The target was a fructose-2,6-bisphosphatase from the Rhizobium/Agrobacterium group. The site lay on its surface, across an exposed strand and a neighboring helix, and the binder was a 76-residue minibinder.

Target sequence: MKTLYVVTHPQSIHHVEDRVGGWYDTGLTDLGRRQADAIAARIAELCAGKTPSLVSSDLLRCSETAEIIGRSLGLKPCLTPGLREMSYGVAEGKPQAWLDSRRLPVPDEGSLDDTGGIDGAETRREMGTRIYDAMDALQADPPDTLVMVTHGFALTFIIAWWIGMPIDCLGRVSFPVPSGSITHLAENTQWKSRAVVTLGERDHLIAIP

Starting binder: MEFTPFERKVFEDLKKQLPDLSEEDFEDMIEEYHAYFGPGGEFTVKVIKKRDGSLAFKITRDDGEIVVPRRKRKNQ

This is the structural model for those sequences.
Amino acid sequence: MKTLYVVTHPQSIHHVEDRVGGWYDTGLTDLGRRQADAIAARIAELCAGKTPSLVSSDLLRCSETAEIIGRSLGLKPCLTPGLREMSYGVAEGKPQAWLDSRRLPVPDEGSLDDTGGIDGAETRREMGTRIYDAMDALQADPPDTLVMVTHGFALTFIIAWWIGMPIDCLGRVSFPVPSGSITHLAENTQWKSRAVVTLGERDHLIAIP
Amino acid sequence: MEFTPFERKVFEDLKKQLPDLSEEDFEDMIEEYHAYFGPGGEFTVKVIKKRDGSLAFKITRDDGEIVVPRRKRKNQ
């Protein structure tokens, strides 16, 4: 794919309830829906004159965002579990304080194979492998322009995949972005370089009350 | 595992793309399909070469898709 717009979902219910997310499946707040409308308008502007494909995490906070974007683009989103956020296993849906009291320290070498002592949680290796598999499947029949709706931590591994990082390097990588952001990735076919053109653009959300 | 007539057709078509595809490979894939989508429905499958050279199956429906890595047999 030559152009990739990665959207992180906007405000969701579990965030305002201060509950652990991961695969805990809540939708957008009312504010989150207004933010998704602004995201959809910005995506339509960025995709003007293009024929994009639209894919999304199947978690409700992403699928609701992708549906709003899809209405603006005249597209039905393709949903996949491959683009989900990191699983937090048994911590999912618990109060954040519950997780904070139980999580073990990160090892000195980083967190590649660390679960924080949380049963059923993904490691960075496991999540990175899942994200890389999803991205490889998309690259096997790549659209010229792809719009993706996903999660904050999933974006880190999408960028890592984009720039060719080995799985073994994922223990320390981070590309933090605000919720509702748009990241623009582009390939120069002459030089074969894979650029991060913008990271975490949020200007489309400034006017949202 | 018994495959429906539709699933059998998918297996035979996929075997044209991947002649060494075993029924075990396909059974693993169908179990993941059922776990995610439930039994029934119609789908397509494409063989994907991952960046590490290993294979996976991309299963696509009108309402979504999943990727199922091909299980490697290490002991022969």
């Amino acid at each position: 794919m030559k152009t990739l717009y990665v959207v992180t979902h906007p405000q969701s219910i579990h965030h305002v309830e201060d509950r652990v997310g991961g695969w805990y499946d809540t939708g957008l707040t009312d504010l989150g829906r207004r933010q998704a409308d602004a995201i959809a308008a910005r995506i339509a502007e960025l995709c003007a004159g293009k024929t994009p494909s639209l894919v999304s995490s199947d978690l409700l906070r992403c699928s609701e965002t992708a549906e709003i974007i899809g209405r603006s683009l005249g597209l039905k989103p393709c949903l996949t579990p491959g683009l989900r956020e990191m699983s937090y296993g048994v911590a999912e849906g618990k109060p954040q304080a519950w997780l904070d009291s139980r999580r073990l320290p990160v090892p000195d070498e980083g967190s590649l194979d660390d679960t924080g002592g949380i049963d059923g949680a993904e490691t960075r290796r496991e999540m990175g492998t899942r994200i890389y598999d999803a991205m490889d499947a998309l690259q096997a029949d790549p659209p010229d322009t792809l719009v993706m709706v996903t999660h904050g931590f999933a974006l880190t591994f999408i960028i890592a995949w984009w720039i060719g990082m080995p799985i073994d390097c994922l223990g320390r990588v981070s590309f933090p972005v605000p919720s509702g952001s748009i990241t623009h990735l582009a390939e120069n076919t002459q030089w074969k370089s894979r650029a991060v053109v913008t990271l975490g653009e949020r200007d489309h959300l400034i006017a949202i009350p | 595992m018994e495959f429906t007539p539709f699933e059998r057709k998918v297996f035979e078509d996929l075997k044209k793309q991947l002649p060494d595809l075993s029924e075990e490979d396909f059974e693993d894939m169908i179990e993941e399909y059922h776990a995610y989508f439930g039994p029934g429905g119609e789908f397509t499958v494409k063989v994907i070469k991952k960046r590490d050279g290993s294979l996976a199956f991309k299963i696509t429906r009108d309402d979504g898709e999943i990727v199922v890595p091909r299980r490697k047999r290490k002991n022969q």

The target's strand carried C78, L79 and T80, followed by P81 in a loop, and its helix carried D133, A134, D136, A137, L138 and A140. At the start, the binder's third strand (E65, I66) ran along the target strand, while binder I48, K50, R51 and K58 met the helix. Each step tried one mutation on the baseline, the best design up to that point. All structures and outcomes here were predicted by a model, and none was checked by experiment.

Step 1, E65→P, came out far behind in the prediction, and the model could no longer place the binder reliably. E65 had rested against target C78 and hydrogen-bonded through its backbone to L79 and T80. Proline has no backbone NH and fits poorly in a strand, so it probably disrupted this pairing.

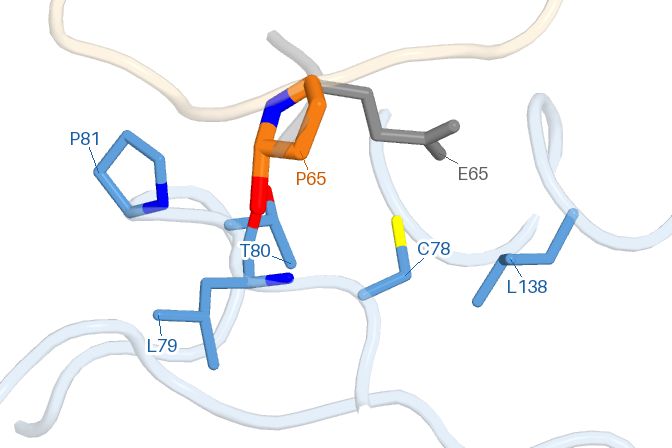
E65→P near target C78, L79, T80, P81 and L138, with the old side chain in gray, the new one in orange and target residues in blue. In every panel, a dashed line is a polar contact in that particular model; the text follows the consensus of the predictions, so the two can differ.

In step 2, K58→E was computed to be strongly unfavorable, with no dependable binding arrangement. The lysine, on the binder's second strand, had touched target A137 and hydrogen-bonded to its backbone. Glutamate cannot donate such a bond and brings negative charge toward an acidic helix, which may have mattered in this design.

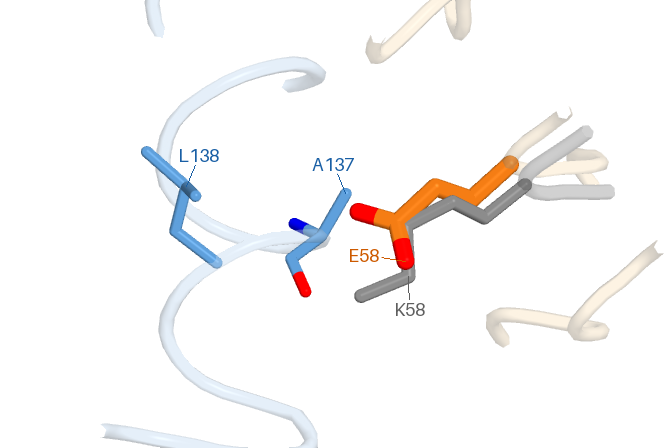
K58→E laid onto the earlier design's pose, beside target A137 and L138.

D63→G, in step 3, came out ahead in the prediction and became the baseline. The aspartate, in the loop before the binder's third strand, had only grazed target K76 and L79. Glycine formed a backbone-to-backbone hydrogen bond with L79. Its flexibility plausibly let the loop settle against the target and extend the strand pairing.

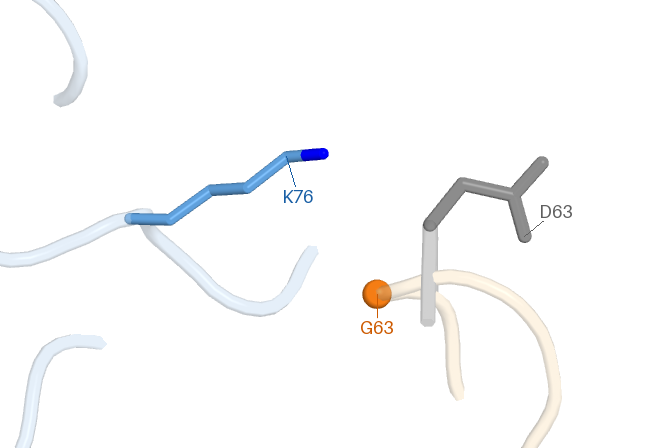
D63→G beside target K76.

Step 4 introduced E65→F, which was computed to be favorable and was carried forward. Phenylalanine preserved the backbone bonds to target L79 and T80 and set its ring against C78, T80 and L138. This largely nonpolar patch between strand and helix likely suited an aromatic ring better than a carboxylate. Binder R51 also shifted toward target G164, giving up its salt bridge with D136 and its proximity to W161 and R194.

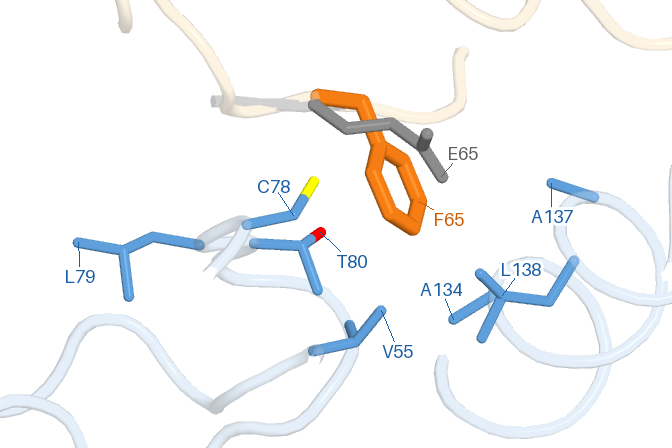
E65→F among target V55, C78, L79, T80, A134, A137 and L138.

With G64→V in step 5, the design came out ahead in the prediction and replaced the baseline. Glycine, on the binder's third strand, had made little contact with target C78 and L79, whereas valine leaned on L79. A side chain here probably both covered the leucine and steadied the strand. Binder R51 moved from target G164 back to W161, close to the like-charged R194.

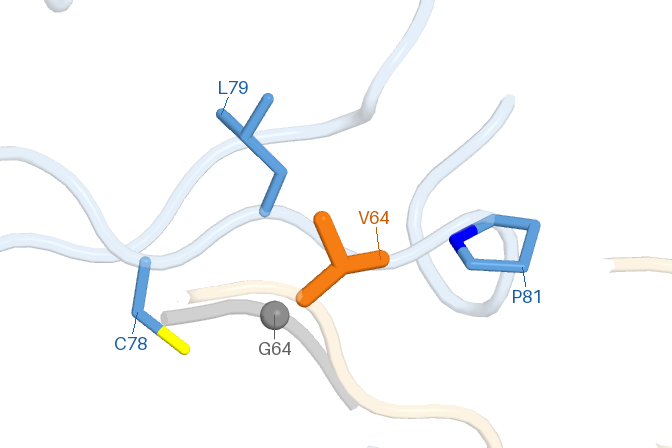
G64→V near target C78, L79 and P81.

Step 6, I66→A, was computed to be unfavorable and was dropped. Isoleucine had sat against the ring of target P81, while alanine only just reached T80 and P81. The loss of that nonpolar contact was the likely cost.

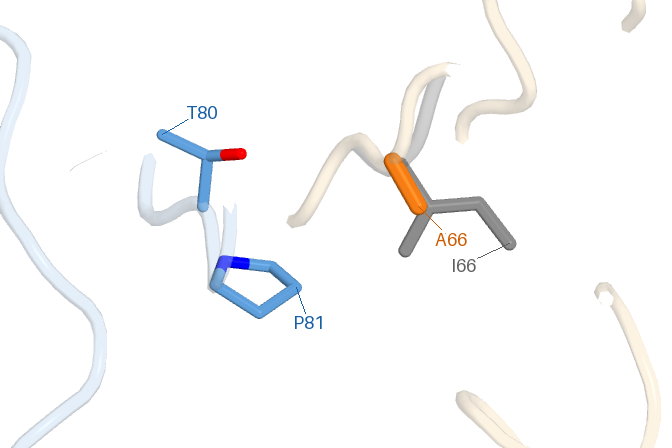
I66→A beside target T80 and P81.

Step 7 applied K58→E to the newer baseline and came out about level in the prediction, so lysine stayed. By then binder K58 touched target A137 without the hydrogen bond, and glutamate merely weakened that contact. The contrast with step 2 suggested that a better-anchored third strand had made the binder less dependent on this lysine.

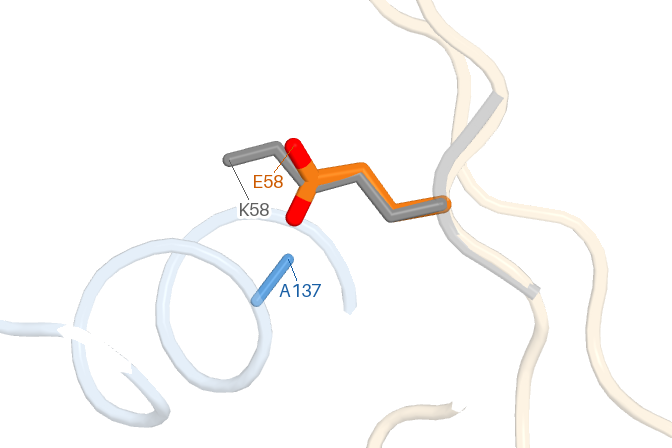
K58→E beside target A137.

R51→Q, in step 8, was computed to be roughly neutral and was not kept. The arginine, in a binder loop, had lain against target D136 and W161 and hydrogen-bonded to the W161 backbone, but it also sat near positively charged R194. Glutamine retained only the bond from its own backbone to D136. The lost contacts may have been minor, or offset by relief of the charge repulsion.

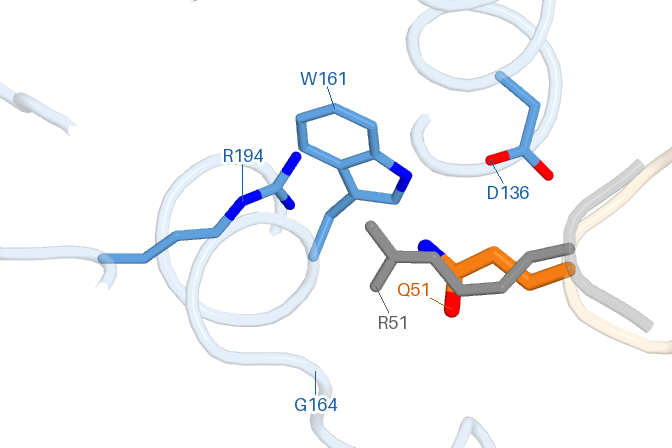
R51→Q near target D136, W161, G164 and R194.

In step 9, V64→I left the prediction essentially unchanged, and valine remained. Both branched side chains rested on target L79, so the extra carbon apparently found nothing more to cover.

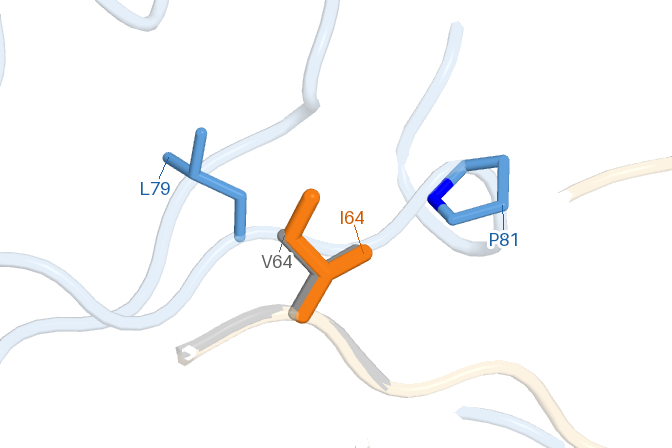
V64→I beside target L79 and P81.

Step 10, V67→R, fell far behind in the prediction, leaving the binder without a convincing placement. Valine, on the binder's third strand, had been in contact with target D133. Although arginine can pair with aspartate, the space against the helix may have been too tight for so long a side chain.

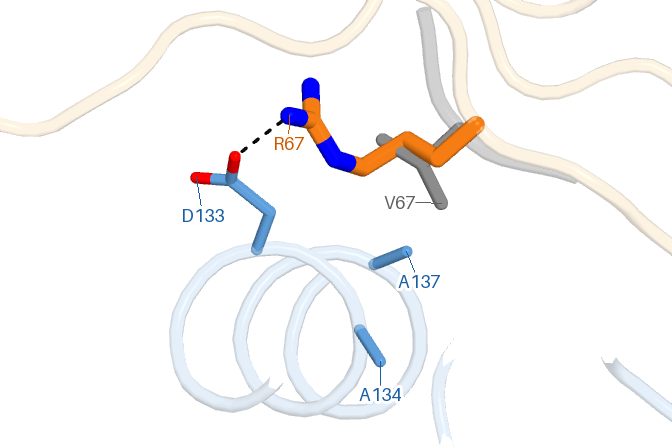
V67→R facing target D133, A134 and A137.

K50→R was computed to be about neutral in step 11 and was set aside. On the binder's first strand, arginine kept the salt bridge to target D133 but lacked lysine's close packing there. Binder R51 also drew away from target W161 and R194. The two basic side chains seemed interchangeable here.

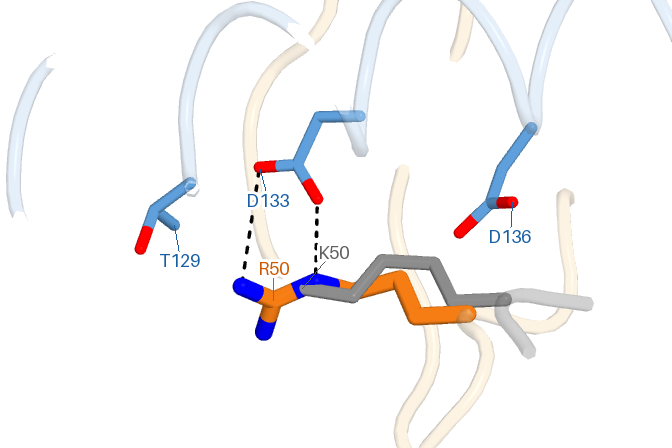
K50→R near target T129, D133 and D136.

Step 12 tried I66→W, which came out behind in the prediction and was discarded. Tryptophan lay against target P81 just as isoleucine had, so the contacts did not explain the result. Together with step 6, it suggested that a medium-sized, branched side chain fitted this position best.

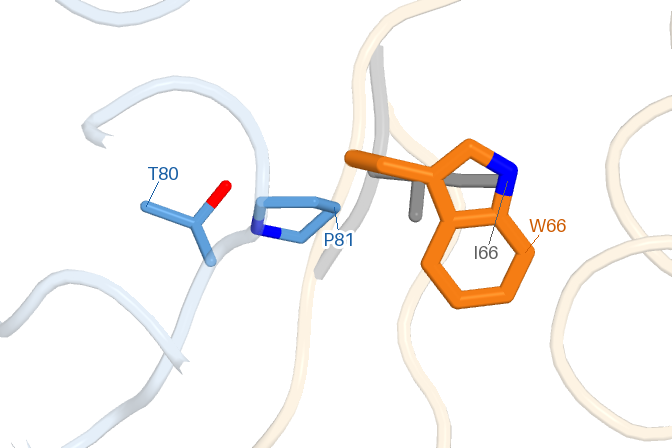
I66→W beside target T80 and P81.

I48→W, in step 13, was computed to be strongly unfavorable. Isoleucine, on the binder's first strand, had covered target A137 and A140, and tryptophan reached D136 as well. However, binder K50 lost its packing against D133, and binder R51 lost its hydrogen bonds with D136 and W161. The large ring probably pushed this part of the binder off the helix.

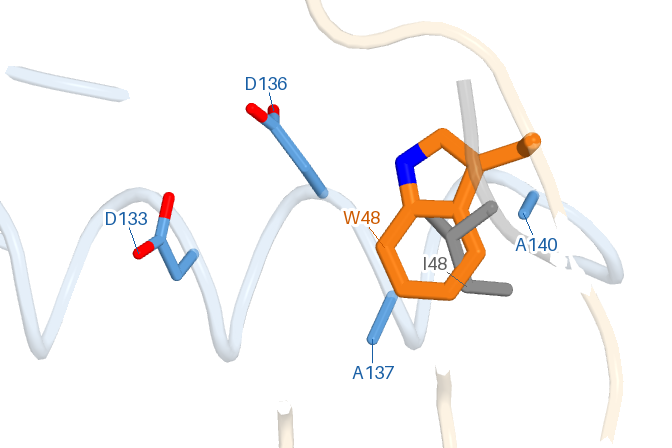
I48→W facing target D133, D136, A137 and A140.

In step 14, V67→L came out behind in the prediction, so valine was retained. Leucine touched target A134 and A137 in addition to D133, while binder K58 lost its contact with A137. As with arginine, crowding was a plausible cause, and both replacements also lacked valine's strand-favoring branch next to the backbone.

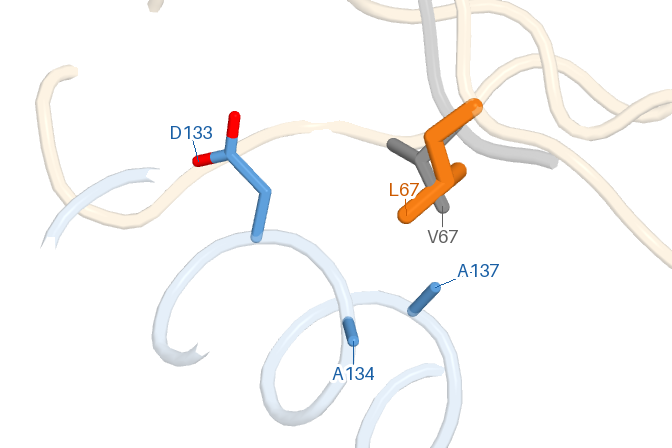
V67→L facing target D133, A134 and A137.

Step 15, V64→T, came out even with the baseline in the prediction and was not adopted. Threonine has nearly the shape of valine and met target L79 in the same way. Its hydroxyl carried no evident cost, suggesting a partly exposed position.

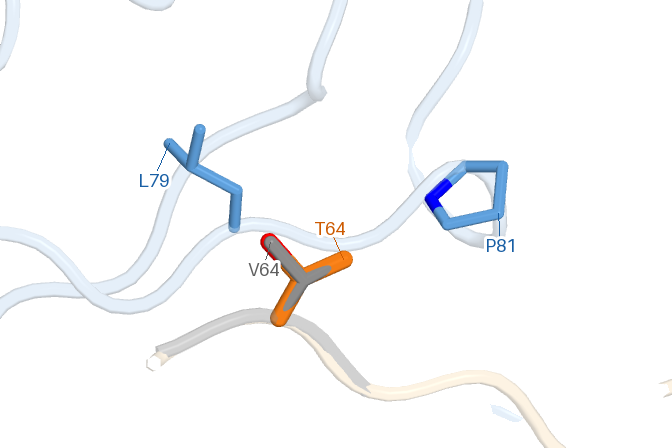
V64→T beside target L79 and P81.

For R51→Y in step 16, the computed outcome barely moved, and arginine stayed. Like glutamine, tyrosine kept the backbone bond to target D136 while losing the other contacts with D136 and W161 and the repulsion from R194. That backbone bond was the common feature of all three residues.

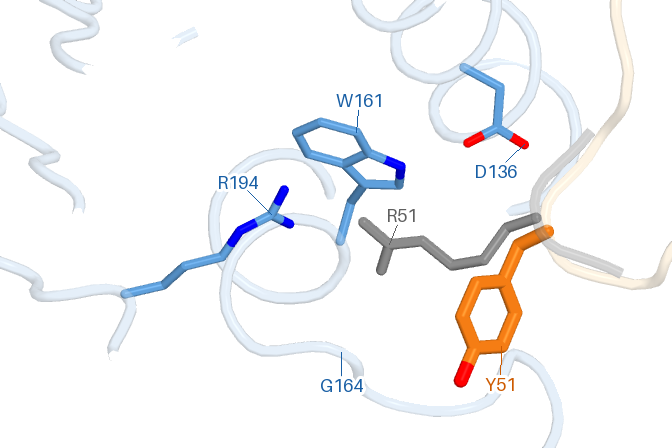
R51→Y near target D136, W161, G164 and R194.

V64→K, in step 17, was computed to be neither favorable nor unfavorable, and the baseline stood. Lysine also lay against target L79, presumably through its hydrocarbon stem with the charge toward solvent. Having a side chain here seemed to matter more than which one it was.

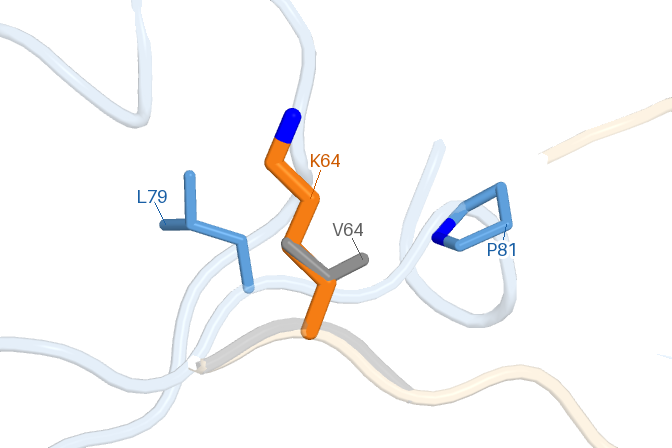
V64→K beside target L79 and P81.

Step 18, K50→L, came out about level in the prediction and was not carried forward. Leucine gave up the salt bridge to target D133 but made contact with both D133 and D136, while binder K58 slipped off A137. The salt bridge was therefore dispensable in the model, perhaps because the added packing compensated.

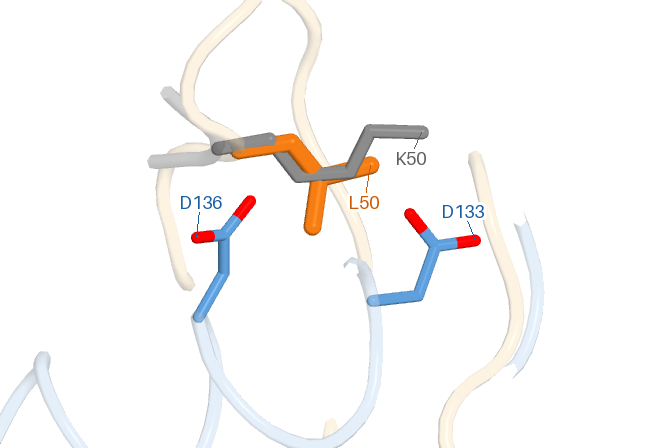
K50→L beside target D133 and D136.

The best design overall was the baseline from step 5, carrying D63→G + G64→V + E65→F. It came out far ahead of the start in the prediction, with a confidently modelled interface.

Final binder: MEFTPFERKVFEDLKKQLPDLSEEDFEDMIEEYHAYFGPGGEFTVKVIKKRDGSLAFKITRDGVFIVVPRRKRKNQ

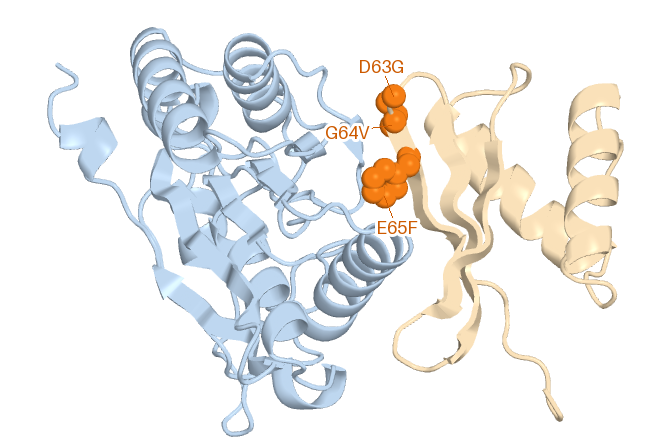
The whole final complex, with the target in pale blue, the binder in pale orange and the side chains that differ from the start as orange spheres.

Against this target, the predictions favored an interface built on backbone pairing with target L79 and T80, carried by binder positions 63 to 67. They favored glycine over aspartate at 63, and at 65 a phenylalanine that kept the backbone bonds while covering target C78, T80 and L138. Position 64 did better with a side chain on target L79, with valine, isoleucine, threonine and lysine serving about equally. Compact, branched, nonpolar residues were preferred at the other close contacts: isoleucine at 66 on target P81, valine at 67 by D133, and isoleucine at 48 over A137 and A140.

Binder positions 50 and 51 tolerated both charged and uncharged side chains, and 58 accepted glutamate only in the improved design. Binder Y36, which contacted target D58 and P81, and binder K46, which formed a salt bridge with target D141 in the final design, were never varied, so their importance remained unknown. The predictions argued against proline at 65, against alanine or tryptophan at 66, and against larger side chains at 48 and 67, even when they touched more of the target helix.